# A minibinder against GTP-dependent dephospho-CoA kinase

## The starting design

The starting design is a helical, 90-residue minibinder against GTP-dependent dephospho-CoA kinase from the TACK group. All structures and outcomes here are unverified computational predictions, not measurements.

Target: MELRVKALRIGDDLRRELSKPWGLLLTNEDIEAGRLREVVGELEPREVVTVGDVTTWVFIKEGVKPRVALVDMKTLRGPCQLDIEKSIPRIAEVFNPPGHIVAGVTRVIEEALRRGGLIVVRGEEDLLVIPAILASPEGAVIAYGQPNVGIVLIRVDKDKKEKARELLSLMQEVEVEVDVDTVPN

Starting binder: EITESDFFELDKNINNVPKKDLEEEDEDVDEEDLEELDDEGKKRLKAAIKFFKKYPNEQFKIRLLAVLKRGSPDQAKKLKKVLKKYLEKQ

Predicted complex (target, then binder):
Amino acid sequence: MELRVKALRIGDDLRRELSKPWGLLLTNEDIEAGRLREVVGELEPREVVTVGDVTTWVFIKEGVKPRVALVDMKTLRGPCQLDIEKSIPRIAEVFNPPGHIVAGVTRVIEEALRRGGLIVVRGEEDLLVIPAILASPEGAVIAYGQPNVGIVLIRVDKDKKEKARELLSLMQEVEVEVDVDTVPN
Amino acid sequence: EITESDFFELDKNINNVPKKDLEEEDEDVDEEDLEELDDEGKKRLKAAIKFFKKYPNEQFKIRLLAVLKRGSPDQAKKLKKVLKKYLEKQ
Repeated sequence: MELRVKALRIGDDLRRELSKPWGLLLTNEDIEAGRLREVVGELEPREVVTVGDVTTWVFIKEGVKPRVALVDMKTLRGPCQLDIEKSIPRIAEVFNPPGHIVAGVTRVIEEALRRGGLIVVRGEEDLLVIPAILASPEGAVIAYGQPNVGIVLIRVDKDKKEKARELLSLMQEVEVEVDVDTVPN
Repeated sequence: EITESDFFELDKNINNVPKKDLEEEDEDVDEEDLEELDDEGKKRLKAAIKFFKKYPNEQFKIRLLAVLKRGSPDQAKKLKKVLKKYLEKQ
């Protein structure tokens, strides 16, 4: 069964903007050298939010447990997925087709921050960095993966929130169909 | 009383609604559709609508439909069809 829901669709300009680091780049070499915990600590994070299966697993492995993690649980079919679920209990589920931000995700992340936990994303979670910035308090650190390069650390401030709002305003308002029968409950 | 924390435990809360909260005043639900549901289906539908009215959120539309998979396959299908029709008007 499919349900029509309101969403924002990404354009090419937004894809280019998201390919640029929004914050401090922690390279794969830095991570292999064991610098993740030190670098994150230097940002003095009020909260840590991770976006992406690999990013979340790396944070947990290095002893930096996020308050909230957004993962699709499909990307890590290898050895990492089970460690995430043991460390961060599932508290919510969101639906987010590729190339979109379905309405209401920011509010789900806001509530998850009050409780701590894992948000399972049915679809793709990479664009959800934008609502994560909006949902998080100033001084939170948002971490997301940059393929083949490393992890980007965003310290949330007013400028980051304003940029996040601007990017959303450039996305196309659409309705998308979401398949609810793929959710095993 | 339904709170935001109830969103995170939605399956439990929808199935445990007290028997006597019958709110019939939703003009977006066709009476013909209600007549196709058994008593359990009517209760679940009204709980889902009450939840959504208090917490209108696109993600809640999806979750509400997902958690209504319980029960007999025939009644689950009827219930989902009616709830989908309602939610798409919202």

Binder helices 6 and 7 lie against the target's strands, around Leu3, Val5 and Phe95. Helix 1 meets the target helix bearing Arg107, Val108 and Arg115. Each round alters the working design, the best so far.

## Helices 6 and 7

Round 1 combines Leu22Ala, Glu58Gln and Glu88Lys. Leu22 has no steady contact, Glu58 hydrogen-bonds to the target's Lys6 backbone, and Glu88 forms a salt bridge with target Arg4. Predicted affinity is far lower, with no reliable binding pose. Placing lysine near arginine may contribute.

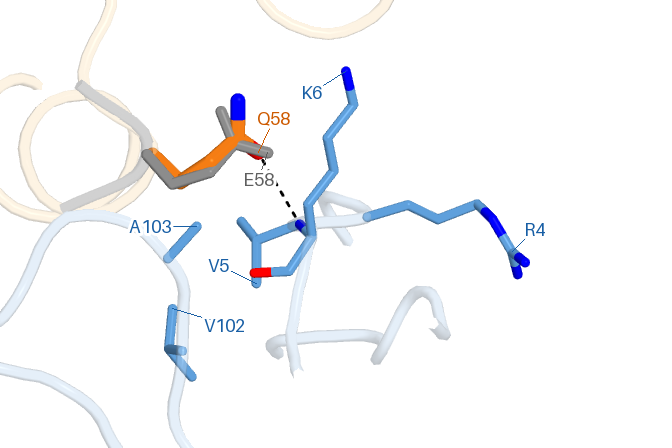
Glu58Gln near target Val5, Lys6 and Ala103, with the old side chain gray, the new orange and the target blue. Only one of the repeated predictions is pictured each time, with dashes for its possible hydrogen bonds; the text counts only contacts that most of the models share.

Round 2 introduces Ile62Leu and Lys80Arg. Ile62 contacts target Val5, Phe95 and Val178, while Lys80 touches target Met1 and pairs with Asp181. Together they improve predicted affinity and enter the working design. Arg80 keeps both partners, and Leu62 also reaches target Leu3 and Val180. Branching farther from the backbone, leucine may fill this hydrophobic patch better, though its effect is not isolated.

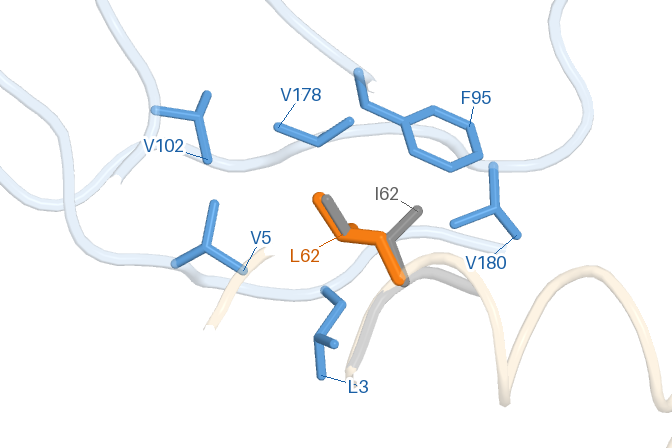
Ile62Leu among target Leu3, Val5, Phe95, Val178 and Val180.

Round 3 makes Glu58Ile, Leu62Tyr and Lys84Tyr. Glu58 and Lys84 hydrogen-bond to the target backbone at Lys6 and Glu2, respectively, and Leu62 occupies the hydrophobic patch. As a result, predicted affinity decreases sharply, and no dependable pose emerges. Isoleucine cannot hydrogen-bond through its side chain, and tyrosine may crowd the patch.

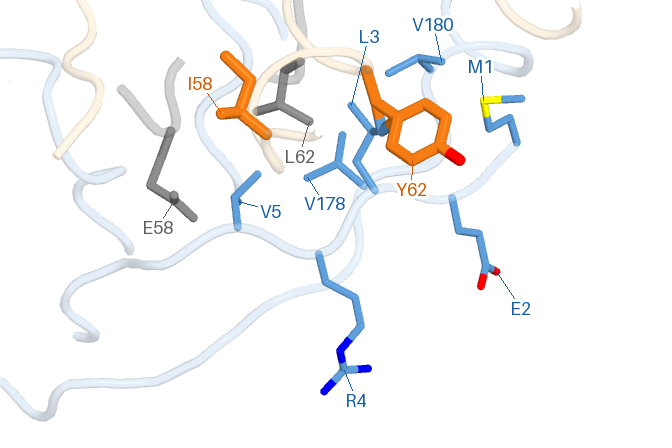
Leu62Tyr and Glu58Ile near target Leu3, Val5 and Val178.

## Helix 1 and the central contacts

Round 4 pairs Phe8Glu with Leu65Met. Phe8 rests against target Ile91, Ala92, Glu111, Ala112 and Arg115, and Leu65 against Met1, Leu3 and Val180. Predicted affinity is similar, and the working design stays. Glu8 has no steady contact and Met65 loses target Leu3. New helix 1 contacts, including a backbone hydrogen bond from binder Glu4 to target Ile91, may compensate.

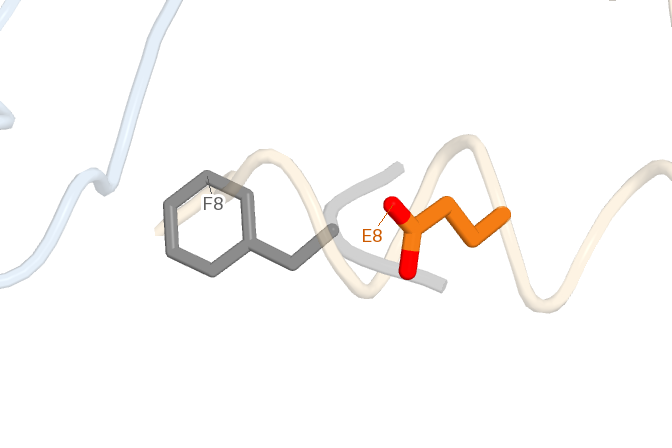
Phe8Glu, with the old binder laid onto the new pose and no target residue close enough to draw.

Round 5 brings Glu58Phe, Gln59Ile and Leu62Val. Beside the contacts of Glu58 and Leu62, Gln59 lies against target Val94, Val105 and Val108 and hydrogen-bonds to the Phe95 backbone. The replacements severely compromise predicted affinity, leaving the pose uncertain. Lost backbone bonds and a shorter side chain in the patch are plausible causes.

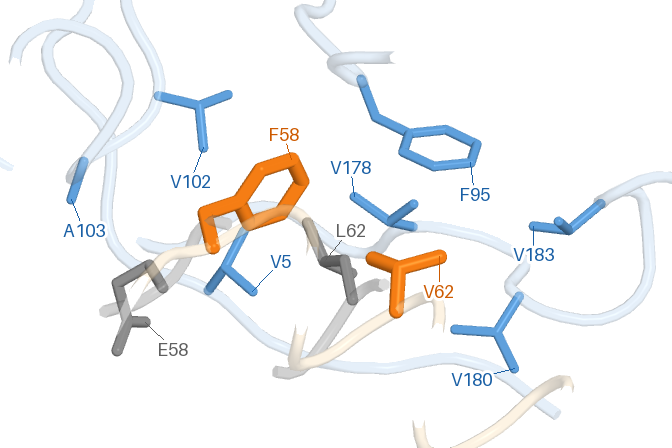
Glu58Phe and Leu62Val near target Val5, Phe95 and Ala103.

Round 6 tests Phe8Leu, Glu58Leu and Glu88Gln, at residues touching target Ala92, Lys6 and Leu3, respectively. Computed affinity falls steeply. Leu8 makes no lasting contact, Leu58 retains only target Val5, and Gln88 bonds to the target's Arg4 backbone. Since round 4 tolerates losing the Phe8 contacts, suspicion falls more on position 58.

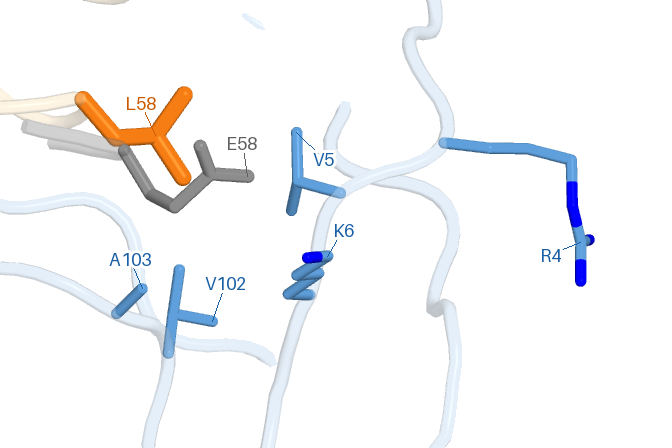
Glu58Leu beside target Val5, Lys6 and Ala103.

## The edges of the interface

Round 7 applies Ala66Ile and Arg80Trp. Ala66 touches target Val180, and Arg80 pairs with target Asp181. The variant's predicted affinity is lower. Ile66 adds target Phe95, but Trp80 keeps only Met1, and binder Lys84 loses its backbone bond. The missing polar contacts may outweigh the extra packing.

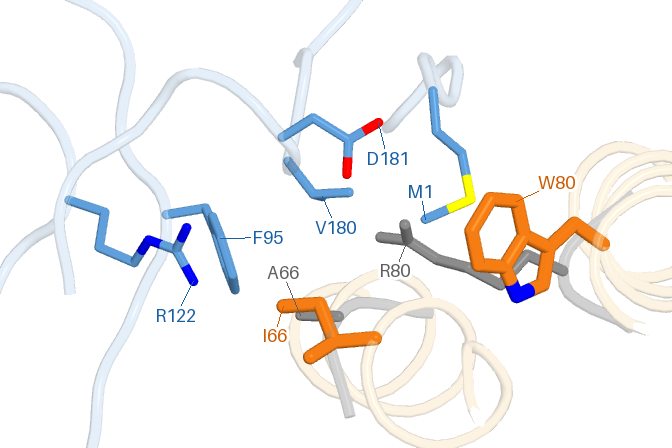
Arg80Trp and Ala66Ile near target Met1, Phe95, Val180 and Asp181.

Round 8 joins Phe8Tyr, on the target's helix, with Leu65Met, beside target Met1, Leu3 and Val180. Predicted affinity is roughly conserved, and neither is kept. Tyr8 contacts only target Ala92 and Glu111, and Met65 again loses Leu3. A restored salt bridge between binder Glu88 and target Arg4 may offset this.

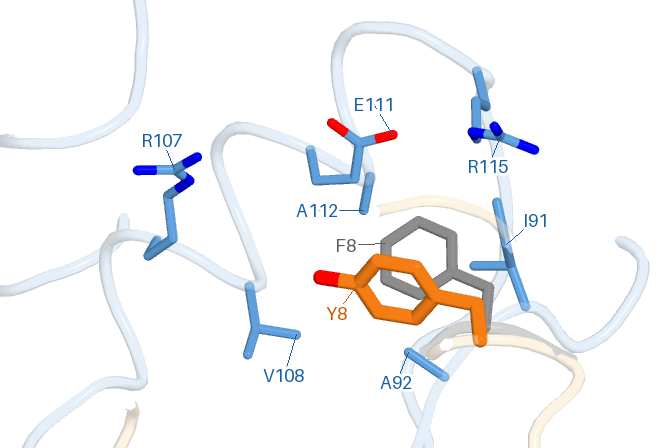
Phe8Tyr near target Ala92, Glu111 and Arg115.

## Around the target's backbone

Round 9 makes Asn57Lys and Glu58Lys, where the original residues hydrogen-bond to the target backbone at Gly104 and Lys6. Expected affinity decreases greatly, without a credible pose. Lysine side chains cannot accept hydrogen bonds, and nearby target Lys6 and Arg107 may repel them.

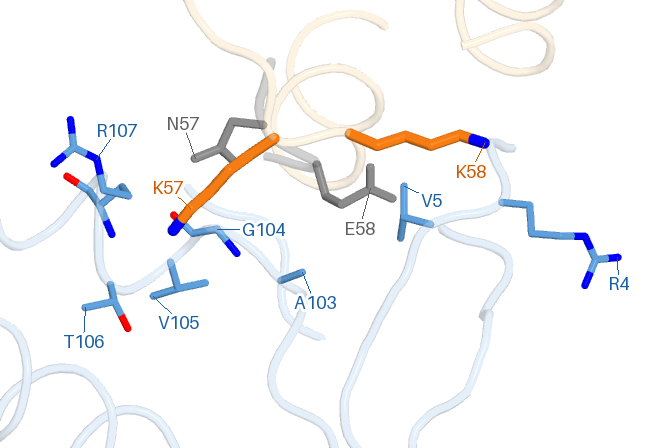
Glu58Lys and Asn57Lys, laid onto the earlier pose, near target Val5, Gly104 and Arg107.

Round 10 combines Phe8Leu, Gln59Val and Glu88Thr. Phe8 meets the target's helix, Gln59 its Phe95 backbone, and Glu88 its Leu3. Predicted affinity is much lower, and the binder's placement is unresolved. As in round 5, position 59 loses its hydrogen-bonding amide, a possible shared cause.

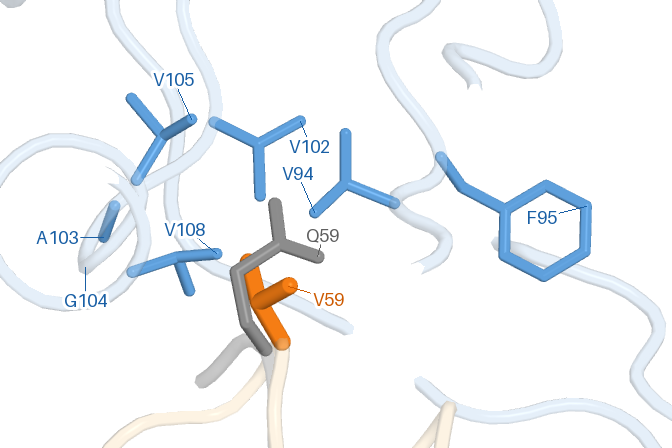
Gln59Val among target Val94, Phe95, Val105 and Val108.

Round 11 pairs Glu58Gln, at the bond to target Lys6, with Lys69Met, where lysine only grazes target Asp181. The pair compromises predicted affinity. Met69 has no steady contact, and Gln58 keeps target Val5 and Ala103 but loses Lys6. Glutamate's negative charge may suit this site better than a neutral amide.

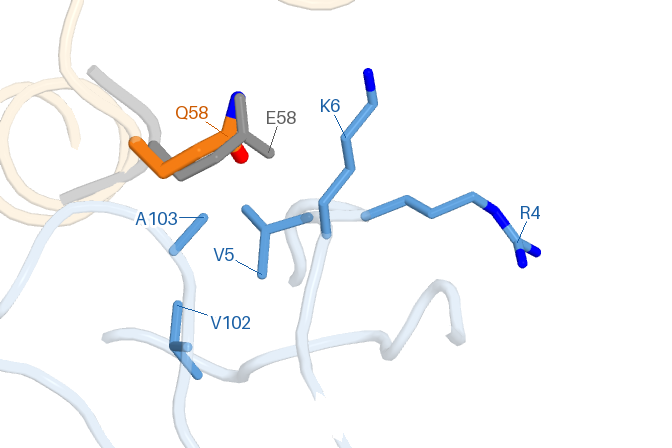
Glu58Gln beside target Val5, Lys6 and Ala103.

## Phe95 and the target's helix

Round 12 introduces Phe8Tyr, Arg63Tyr and Arg80Met. Phe8 touches the target's helix, Arg63 its Phe95, and Arg80 its Met1 and Asp181. Modelled affinity drops sharply, with no trustworthy pose. Tyr8 is tolerated in round 8, which points toward the ring at 63 or the lost charge at 80.

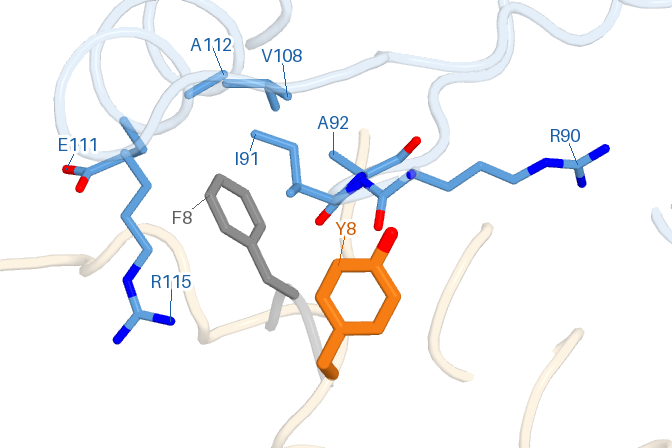
Phe8Tyr near target Ile91, Ala92, Glu111 and Arg115.

Round 13 makes Lys19Glu, Tyr55Phe and Arg63Met. Of the original residues, only Arg63 steadily contacts the target, at Phe95. Predicted affinity is higher, and all three join the working design. Met63 lies against target Val108, which binder Phe8 now also reaches, while Glu19 and Phe55 remain off the interface. Uncharged methionine plausibly suits this nonpolar surface, although the other replacements could contribute indirectly.

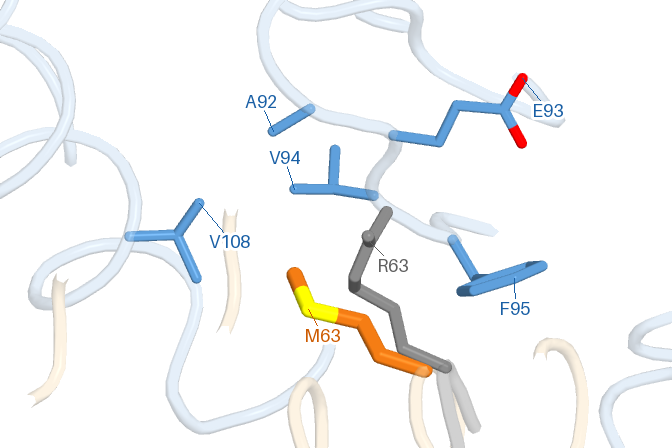
Arg63Met near target Val94, Phe95 and Val108.

Round 14 tests Glu4Gln, Phe8His and Glu58Gln. Glu4 pairs with target Arg107, Phe8 contacts Val108 and its neighbors, and Glu58 bonds to Lys6. Predicted affinity is severely compromised. Gln58 keeps its contacts this time, but Gln4 and His8 have no steady ones, and binder Ser5 and Glu9 lose target Arg115. Release of helix 1 may compound the loss of charge at 58.

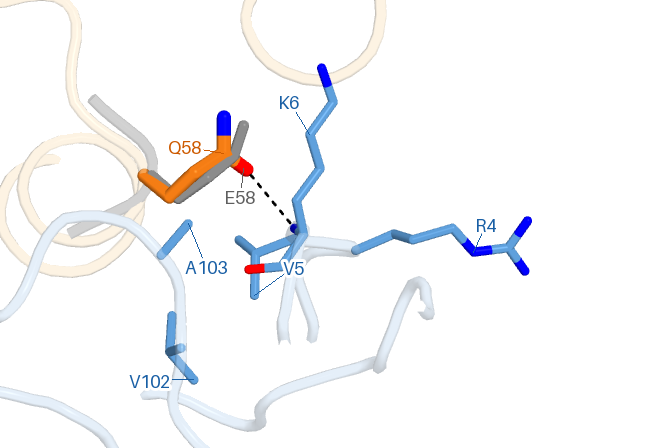
Glu58Gln near target Arg4, Val5, Lys6 and Ala103.

Round 15 applies Glu4Ala, Glu58Leu and Lys69Tyr, at residues meeting target Arg107, Lys6 and, marginally, Asp181. Predicted affinity decreases greatly, and no reliable pose remains. Removing acidic side chains beside basic target residues is a likely cause.

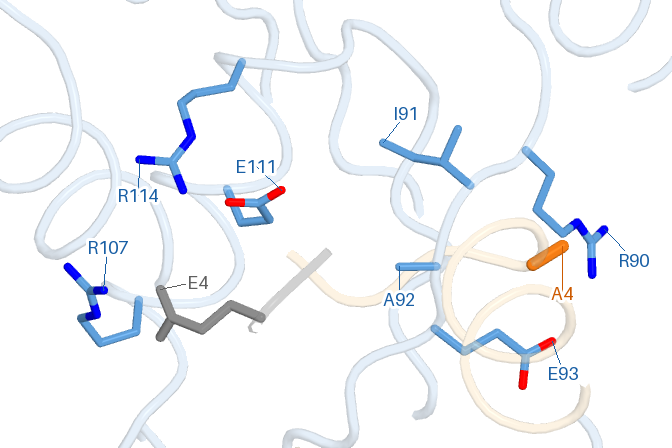
Glu4Ala, laid onto the earlier pose, near target Arg107, Glu111 and Arg114.

## The resulting complex

The best design, from round 13, carries Lys19Glu, Tyr55Phe, Ile62Leu, Arg63Met and Lys80Arg. Its predicted affinity is far higher than at the start, and its interface is confidently modelled.

Final binder: EITESDFFELDKNINNVPEKDLEEEDEDVDEEDLEELDDEGKKRLKAAIKFFKKFPNEQFKLMLLAVLKRGSPDQAKKLRKVLKKYLEKQ

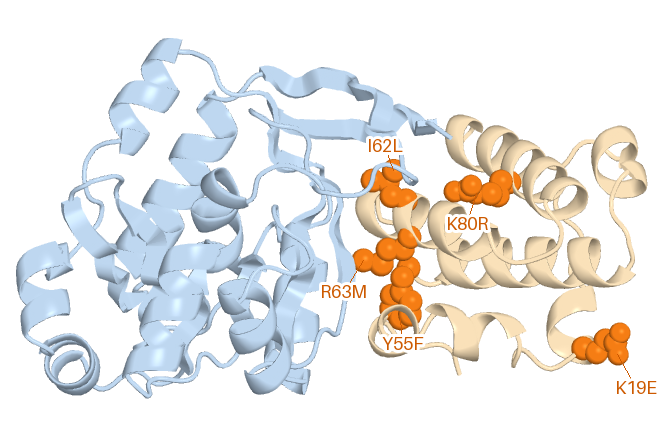
The final complex, with the target pale blue, the binder pale orange and changed side chains as orange spheres.

## What the target wants

The predictions favor a nonpolar center on helix 6: leucine at 62 against target Leu3, Val5, Phe95, Val178 and Val180, and methionine at 63 against Val108. Binder Asn57, Glu58 and Gln59 supply hydrogen bonds to the target backbone. At the edges, the favored design pairs binder Arg80 with target Asp181, and binder Glu4 and Glu9 with target Arg107 and Arg115. Position 65 tolerates methionine, and position 8 tolerates tyrosine or glutamate alongside it.

The predictions argue most consistently against replacing Glu58, even with glutamine. They also disfavor nonpolar residues at 59 or 80, tyrosine or valine at 62, and loss of the acid at 4. Each preference is inferred from combined replacements, so individual contributions remain uncertain.